# Fitting a nanobody to ribosomal protein L25

A serine on a β-strand sat at the heart of this site on the 50S ribosomal protein L25 of Buchnera aphidicola. Three residues of the starting nanobody made hydrogen bonds to it. All structures here, and all verdicts on whether a change helped or hurt binding, were computed rather than measured.

Target sequence: METILNVNIRNLIGTNNINKLKNQNKCPAILYSIENKSVPIELDEKEIFKLKFMKNIYLKKIFIILNKKKYLVKIKEIQRHVFKNNILHIDFLFIKQIY

Starting nanobody: EVQLVESGGGLVQPGGSLTLSCAASGFSVENAIMAWYRQAPGKKRELVAAIFLLDLTSYMDSVKGRFTISRDNAKNSVYLQMNSLRAEDTAVYYCARLGARSYRPDSWGQGTLVTVSS

The two are predicted to dock like this:
């Protein structure tokens, strides 16, 4: 099963308040490279839901769509709420651009 | 020593255009997150535009479609192309380098003044 996540660049202008993103049902994330460059992104609830059905999530490479371009990435880390187990933040490692 | 030097500011009429330049030294702009901020008299310094990994960009709403941030890795420089300038764009513009995970400025230039007036 091919996993494709549609993501958007996170707006850094104004507040980065987690409550604002939570009220919009969005999860903050980061896409970074080995060279320590990054872009702040966000996923809506629909995209987070796709991750619930993945097995071996840290072993698989997945795709993201960002600004109409497709990237091969790997999930490096997921931060979860201790009691609710919902996803608070995701670290994606950039591998390569597909198109 | 990290240094950022802005240039290209000046006086321009409403509807006009300017290109701001930021020459960097002490690091490679190719490997950094770079941004333009501005500060109008009596106001807080605000983020105008940023350029991230893969040359992905973000803009404040009031400048979208009018301003374009770019970089030239060979010249180790960052640019802000400003079109359709308005009086409210009058400010001192600052080039900044942002921390890779904090997205907070860790280096600033001295600024270049842009005045938009009839």
């Amino acid at each position: 099963m091919e996993t494709i996540l549609n993501v958007n660049i996170r707006n850094l202008i104004g507040t980065n308040n987690i409550n604002k993103l939570k009220n919009q049902n969005k999860c903050p994330a980061i896409l970074y490279s080995i060279e320590n460059k990054s872009v702040p992104i966000e996923l809506d609830e629909k995209e987070i839901f796709k991750l619930k059905f993945m097995k071996n999530i840290y072993l698989k490479k997945i795709f993201i769509i960002l600004n109409k371009k497709k990237y091969l990435v790997k999930i490096k880390e997921i931060q979860r709420h201790v009691f609710k187990n919902n996803i608070l933040h995701i670290d994606f490692l950039f591998i390569k651009q597909i198109y | 020593e990290v240094q950022l030097v802005e240039s290209g500011g000046g006086l321009v009429q409403p509807g006009g255009s300017l290109t701001l330049s930021c020459a960097a030294s002490g690091f490679s702009v190719e490997n950094a997150i770079m941004a333009w901020y501005r500060q109008a008299p009596g106001k807080k310094r605000e983020l105008v535009a940023a350029i991230f990994l893969l040359d992905l960009t973000s803009y404040m709403d009031s400048v979208k479609g009018r301003f374009t941030i770019s970089r030239d890795n060979a010249k180790n420089s960052v640019y802000l192309q400003m079109n359709s300038l308005r009086a409210e764009d009058t400010a001192v513009y600052y080039c900044a380098r942002l921390g890779a995970r904090s997205y907070r400025p860790d280096s600033w230039g001295q600024g270049t003044l842009v005045t938009v007036s009839s």

Numbering runs sequentially along each chain, without an antibody scheme. The serine was target Ser38, and its partners were nanobody Leu53 in CDR2 and Ala100 and Tyr103 in CDR3. Each variant changed the current lead, which was initially the starting nanobody.

## 1. Positions 53 and 101

The first variant changed leucine 53 to glutamate and arginine 101 to phenylalanine. Leu53 had nestled among target Leu31, Tyr32, Ser33, Lys37, Ser38 and Val39, while Arg101 formed a salt bridge with target Asp91.

Computed binding went down sharply, and no reliable pose emerged. Burying a carboxylate and removing a charge pair could each have been costly.

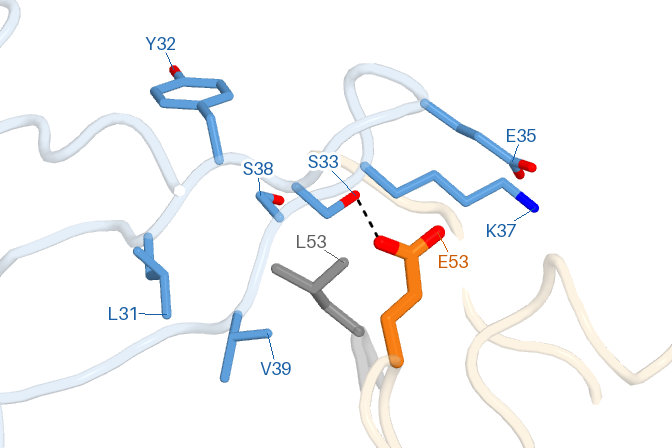
Leucine 53 to glutamate near target Leu31, Ser38 and Val39, with the old side chain gray, the new one orange and target residues blue. The close-ups each come from a single predicted structure, whose polar contacts are dashed; the text follows the consensus of the predictions, so the two can differ.

## 2. Positions 33 and 54

Next came isoleucine 33 to serine in CDR1 and leucine 54 to methionine in CDR2. Ile33 had only grazed target Ser38, whereas Leu54 rested against target Tyr71 and Phe94.

The variant scored far below the current lead and could not be placed with confidence. Flexible methionine may have replaced branched leucine poorly, though neither change was tested alone.

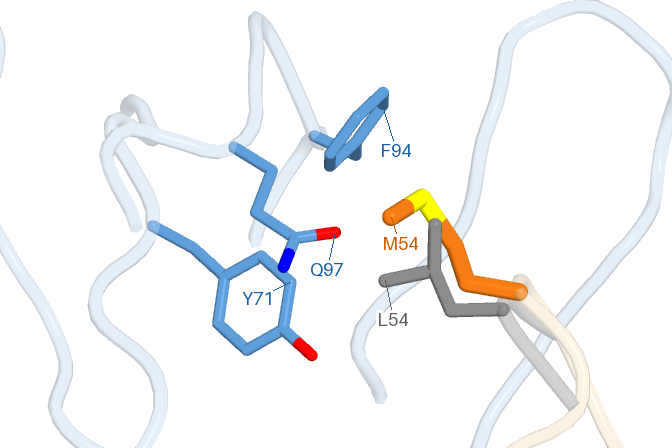
Leucine 54 to methionine beside target Tyr71, Phe94 and Gln97.

## 3. Positions 31 and 57

Asparagine 31 to tyrosine in CDR1 was paired with threonine 57 to isoleucine in CDR2. Asn31 had lightly touched target Glu35 and Lys37, and Thr57 just reached target Ile9.

Predicted affinity decreased greatly, leaving the binding mode uncertain. Such marginal contacts did not explain the loss.

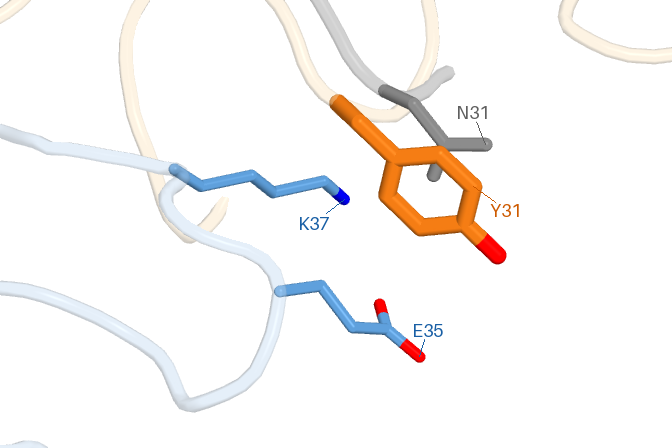
Asparagine 31 to tyrosine near target Glu35 and Lys37.

## 4. Positions 33 and 100

Isoleucine 33 to serine returned, now with alanine 100 to serine. Ile33 had skimmed target Ser38, and Ala100 made a backbone hydrogen bond to it.

Computed binding held about level, so the current lead stayed. Both contacts survived. Tolerance of Ser33 here suggested that Met54 had been the main problem in variant 2.

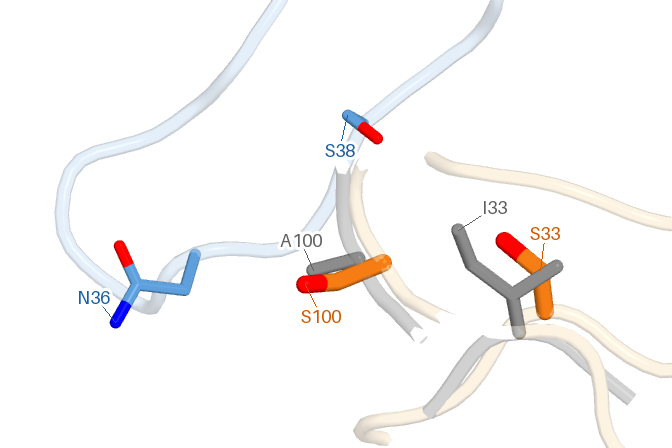
Alanine 100 to serine and isoleucine 33 to serine, with target Asn36 and Ser38.

## 5. Positions 53 and 100

This variant combined leucine 53 to phenylalanine with alanine 100 to proline. Both old residues made backbone hydrogen bonds to target Ser38, with Leu53 lying between the target's Leu31–Ser33 and Lys37–Val39 stretches.

Predicted affinity increased, and the pair entered the current lead. Both bonds persisted, Phe53 reached target Phe94, and Pro100 met target Asn36. Nanobody Asn31 replaced Glu30 in bonding to target Lys37, while Tyr103 lost its bond to target Ser38. A larger nonpolar surface at 53, a stiffer CDR3, or both may have helped.

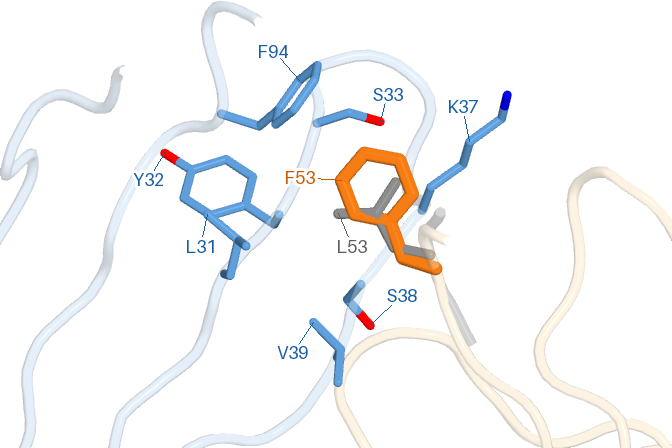
Leucine 53 to phenylalanine among target Ser33, Lys37, Ser38, Val39 and Phe94.

## 6. Positions 54 and 103

Leucine 54 to valine accompanied tyrosine 103 to isoleucine. Leu54 had leaned on target Tyr71 and Phe94, and Tyr103 on target Leu12 and Pro40.

The pair was expected to reduce affinity severely and gave no dependable structure. The shorter, β-branched side chains perhaps fell short of these hydrophobic patches.

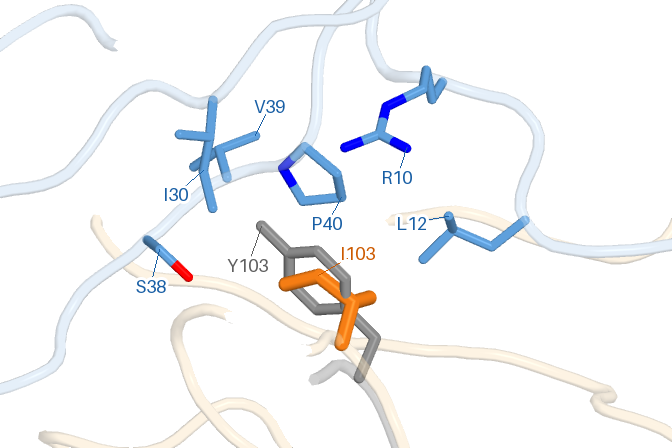
Tyrosine 103 to isoleucine near target Leu12, Ile30 and Pro40.

## 7. Positions 28 and 52

The changes were serine 28 to threonine in CDR1 and phenylalanine 52 to tyrosine in CDR2. Ser28 had no lasting partner, while Phe52 covered target Ile9, Leu12, Val39 and Pro40.

This variant scored above the current lead and replaced it. Thr28 stayed out of the interface, Tyr52 retained target Leu12, Val39 and Pro40, and Pro100 eased away from target Asn36. Tyrosine preserved the aromatic ring, but no new contact accounted for the gain.

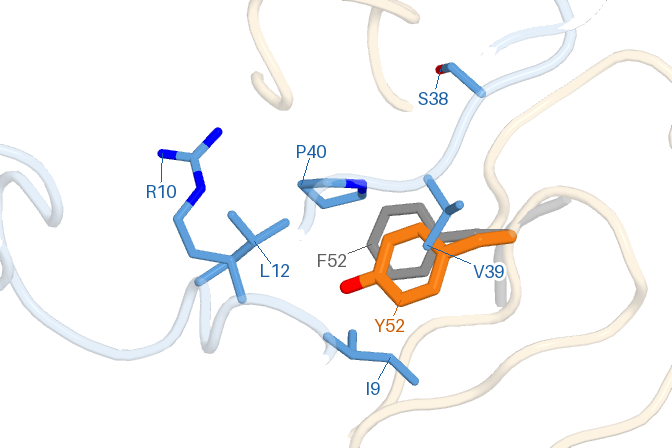
Phenylalanine 52 to tyrosine beside target Ile9, Leu12, Val39 and Pro40.

## 8. Positions 53 and 54

Phenylalanine 53 to leucine was tried with leucine 54 to tyrosine. Phe53 had occupied the surface from target Ser38 to Phe94, and Leu54 bridged target Phe94 and Tyr71.

Computed binding went down steeply. The nanobody adopted a different pose, with Leu53 at target Gln79 and Tyr54 against target Ile30 and His89, hydrogen bonding to Tyr32 and Asp91. Since the starting design had accommodated Leu53, bulky Tyr54 was the likelier cause.

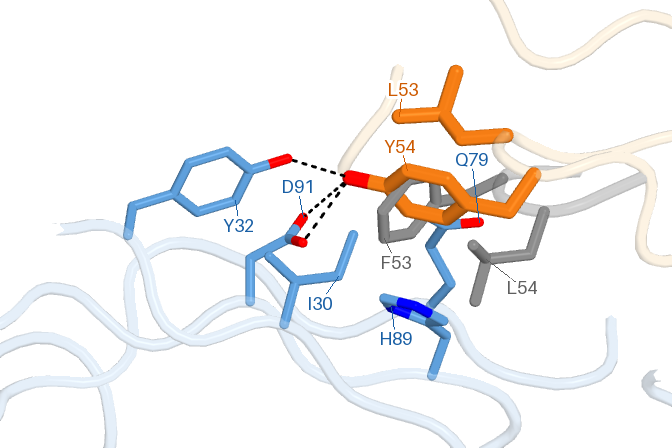
Phenylalanine 53 to leucine and leucine 54 to tyrosine near target Tyr32, Gln79 and Asp91, with the old binder laid onto the new pose.

## 9. Positions 53 and 54 again

Here phenylalanine 53 to methionine joined leucine 54 to tyrosine, replacing the same two neighbors of target Phe94.

The result scored far below the current lead. The pose shifted as before, bringing Met53 to target Gln79 and Tyr54 to target Tyr32 and Asp91. That repetition added to the suspicion that tyrosine fitted poorly in Leu54's place.

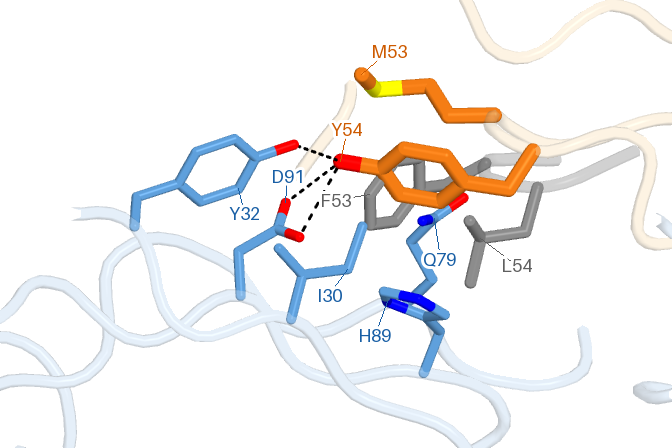
Phenylalanine 53 to methionine and leucine 54 to tyrosine near target Tyr32, Gln79 and Asp91, with the old binder superimposed on the new pose.

## 10. Positions 53 and 98

Phenylalanine 53 to valine came with leucine 98 to methionine in CDR3. Phe53 had contacted target Tyr32, Ser33, Lys37–Val39 and Phe94, while Leu98 lacked a consistent partner.

A large decrease in predicted affinity followed, with no trustworthy pose. Valine was probably too small for that space, although an indirect effect of Met98 remained possible.

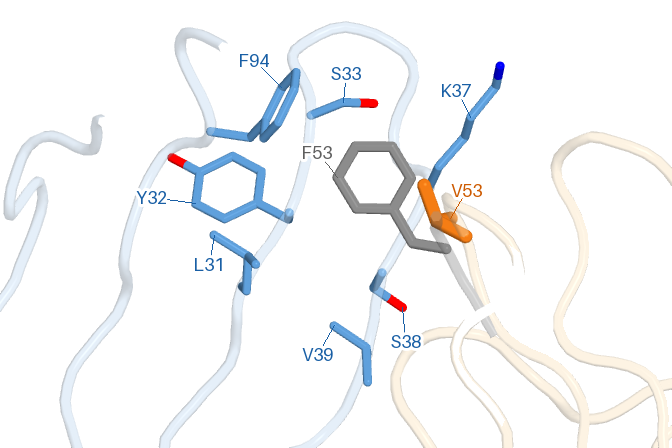
Phenylalanine 53 to valine among target Ser33, Ser38, Val39 and Phe94, with the variant laid onto the earlier design's pose.

## 11. Positions 54 and 103 again

This variant changed leucine 54 to glutamine and tyrosine 103 to glycine. The leucine had faced target Tyr71 and Phe94, and the tyrosine target Leu12 and Pro40.

Computed binding went down heavily, and the complex was left unresolved. Glutamine added polarity and glycine removed a whole ring, so either could have undone hydrophobic packing.

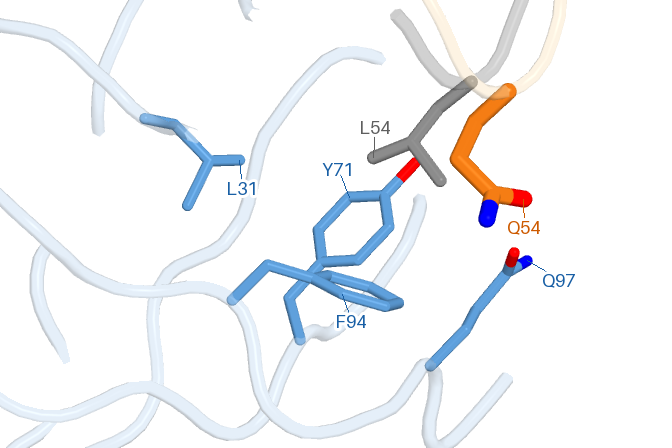
Leucine 54 to glutamine near target Leu31, Tyr71 and Phe94.

## 12. Positions 31 and 57 again

Asparagine 31 to phenylalanine was combined with threonine 57 to serine. Asn31 had lain against target Lys37, and Thr57 brushed target Ile9.

Predicted affinity was essentially unchanged, and neither change was kept. Phe31 contacted target Glu35 and Lys37, and Ser57 still grazed Ile9. An aromatic ring at 31 therefore seemed insufficient to explain variant 3.

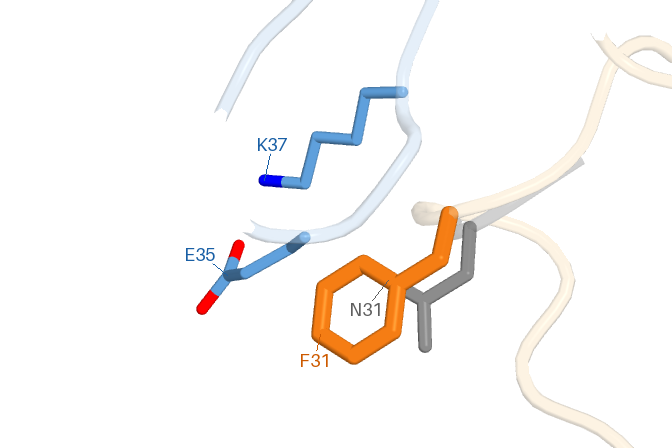
Asparagine 31 to phenylalanine beside target Glu35 and Lys37.

## 13. Positions 58 and 103

Serine 58 to threonine in CDR2 went with tyrosine 103 to phenylalanine. Ser58 had scarcely reached target Ile9, while Tyr103 sat on target Leu12 and Pro40.

Computed binding went up, making this the current lead. Thr58 settled against target Ile9 and Asn11, and Phe103 added target Ile30, Ser38 and Val39 to its neighbors. Nanobody Leu47 and Leu56 lost touch with target Leu12 and Ile9, respectively. Adding a methyl at 58 and removing a hydroxyl at 103 may each have suited this largely nonpolar surface.

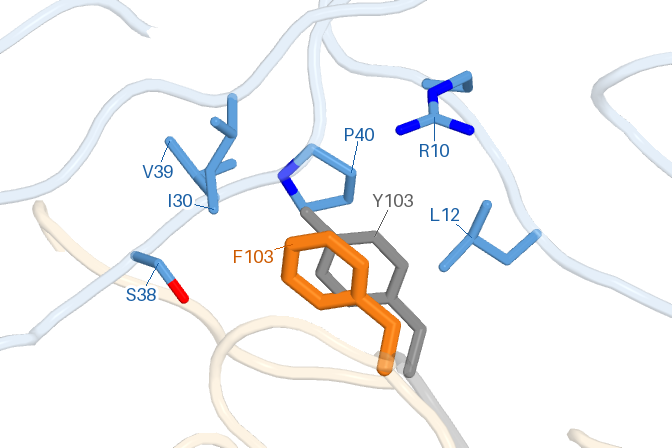
Tyrosine 103 to phenylalanine among target Leu12, Ile30, Ser38, Val39 and Pro40.

## 14. Positions 52 and 101

Tyrosine 52 to phenylalanine was paired with arginine 101 to lysine. In the current lead, Tyr52 touched target Ile9, Val39 and Pro40, and Arg101 paired with target Asp91.

These changes were expected to reduce affinity. Lys101 found no stable partner, and Phe52 traded target Ile9 for Leu12. Nanobody Leu47 regained target Leu12, but Phe53 lost target Val39 and Thr58 lost target Ile9. Lysine may have been too short for the salt bridge, though the change at 52 could also have mattered.

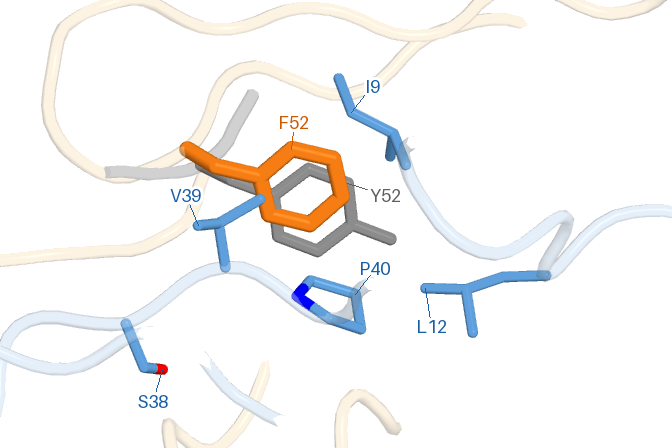
Tyrosine 52 to phenylalanine near target Ile9, Leu12, Val39 and Pro40.

## 15. Positions 33 and 59

Isoleucine 33 to valine accompanied tyrosine 59 to phenylalanine in CDR2. Ile33 had faint contact with target Ser38, and Tyr59 made a backbone hydrogen bond to target Asn11.

The variant scored alongside the current lead and was set aside. Both interactions remained, suggesting that the deleted methyl and hydroxyl contributed little.

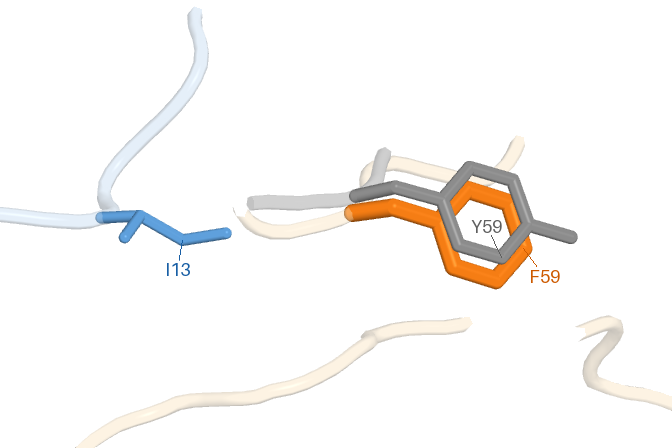
Tyrosine 59 to phenylalanine beside target Ile13.

## 16. Positions 54 and 59

Leucine 54 to phenylalanine was tried with tyrosine 59 to leucine. Leu54 had adjoined target Tyr71 and Phe94, while Tyr59 held its backbone bond to target Asn11.

Predicted affinity decreased sharply. Phe54 kept both neighbors and added target Leu31, but Leu59 lost the bond and only brushed target Asn11 and Ile13. Crowding at 54 or a displaced backbone at 59 might have outweighed the extra contact.

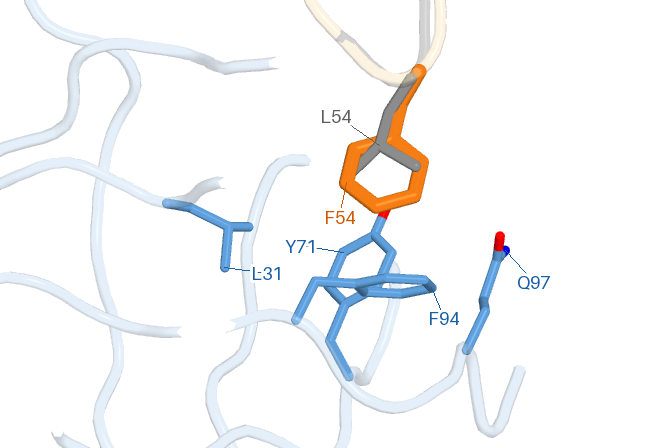
Leucine 54 to phenylalanine among target Leu31, Tyr71 and Phe94.

## 17. Positions 100 and 103

The changes were proline 100 to tryptophan and phenylalanine 103 to tryptophan. In the current lead, Pro100 touched target Asn36 and bonded to Ser38, and Phe103 covered target Leu12, Ile30 and Ser38–Pro40.

Computed binding hardly moved, so the current lead stood. Trp100 added target Ile30 and Tyr32, and Trp103 kept the same neighbors. There was apparently room for larger rings, but no net benefit.

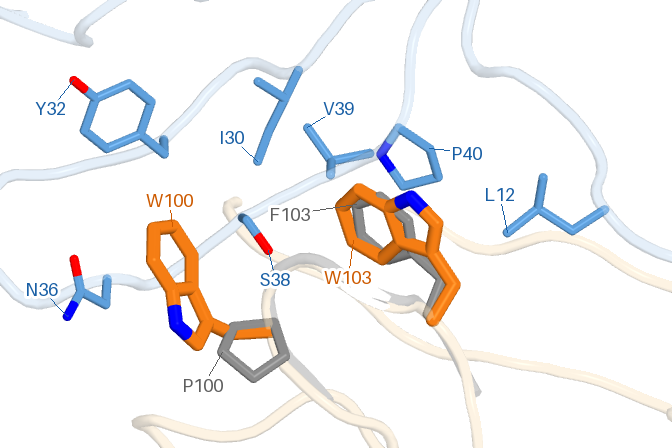
Phenylalanine 103 to tryptophan and proline 100 to tryptophan near target Leu12, Ile30, Tyr32 and Asn36.

## The resulting design and what the target favored

Variant 13 was the best overall, scoring far above the starting nanobody with a confidently predicted interface. It carried Phe53 and Pro100 from variant 5, Thr28 and Tyr52 from variant 7, and its own Thr58 and Phe103.

Final sequence: EVQLVESGGGLVQPGGSLTLSCAASGFTVENAIMAWYRQAPGKKRELVAAIYFLDLTTYMDSVKGRFTISRDNAKNSVYLQMNSLRAEDTAVYYCARLGPRSFRPDSWGQGTLVTVSS

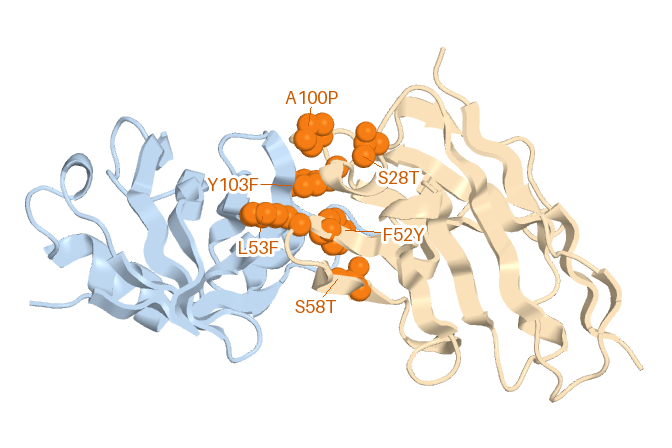
The whole final complex, with the target pale blue, the nanobody pale orange and side chains that differ from the start as orange spheres.

The predictions favored backbone hydrogen bonds to target Ser38 from nanobody positions 53 and 100, surrounded by hydrophobic packing. Aromatic rings suited position 53 between target Ser33, Val39 and Phe94, position 52 over target Val39 and Pro40, and position 103 against target Leu12 and Ile30. Position 100 was permissive, keeping its bond as alanine, serine, proline or tryptophan.

Around that core, the favored design placed Arg101 at target Asp91, Thr58 at target Ile9 and a backbone bond from position 59 at target Asn11. Leu56 met target Val39, Leu66 and Asn67, and framework Leu47 and Met60 covered target Ile13, although these three were never varied.

Because changes came in pairs, single-position preferences remained inferences. The most consistent was for leucine at 54, against target Tyr71 and Phe94, since every variant replacing it scored far lower. The predictions also argued against a charged or small residue at 53, giving up the ring at 103, and breaking the salt bridge at 101.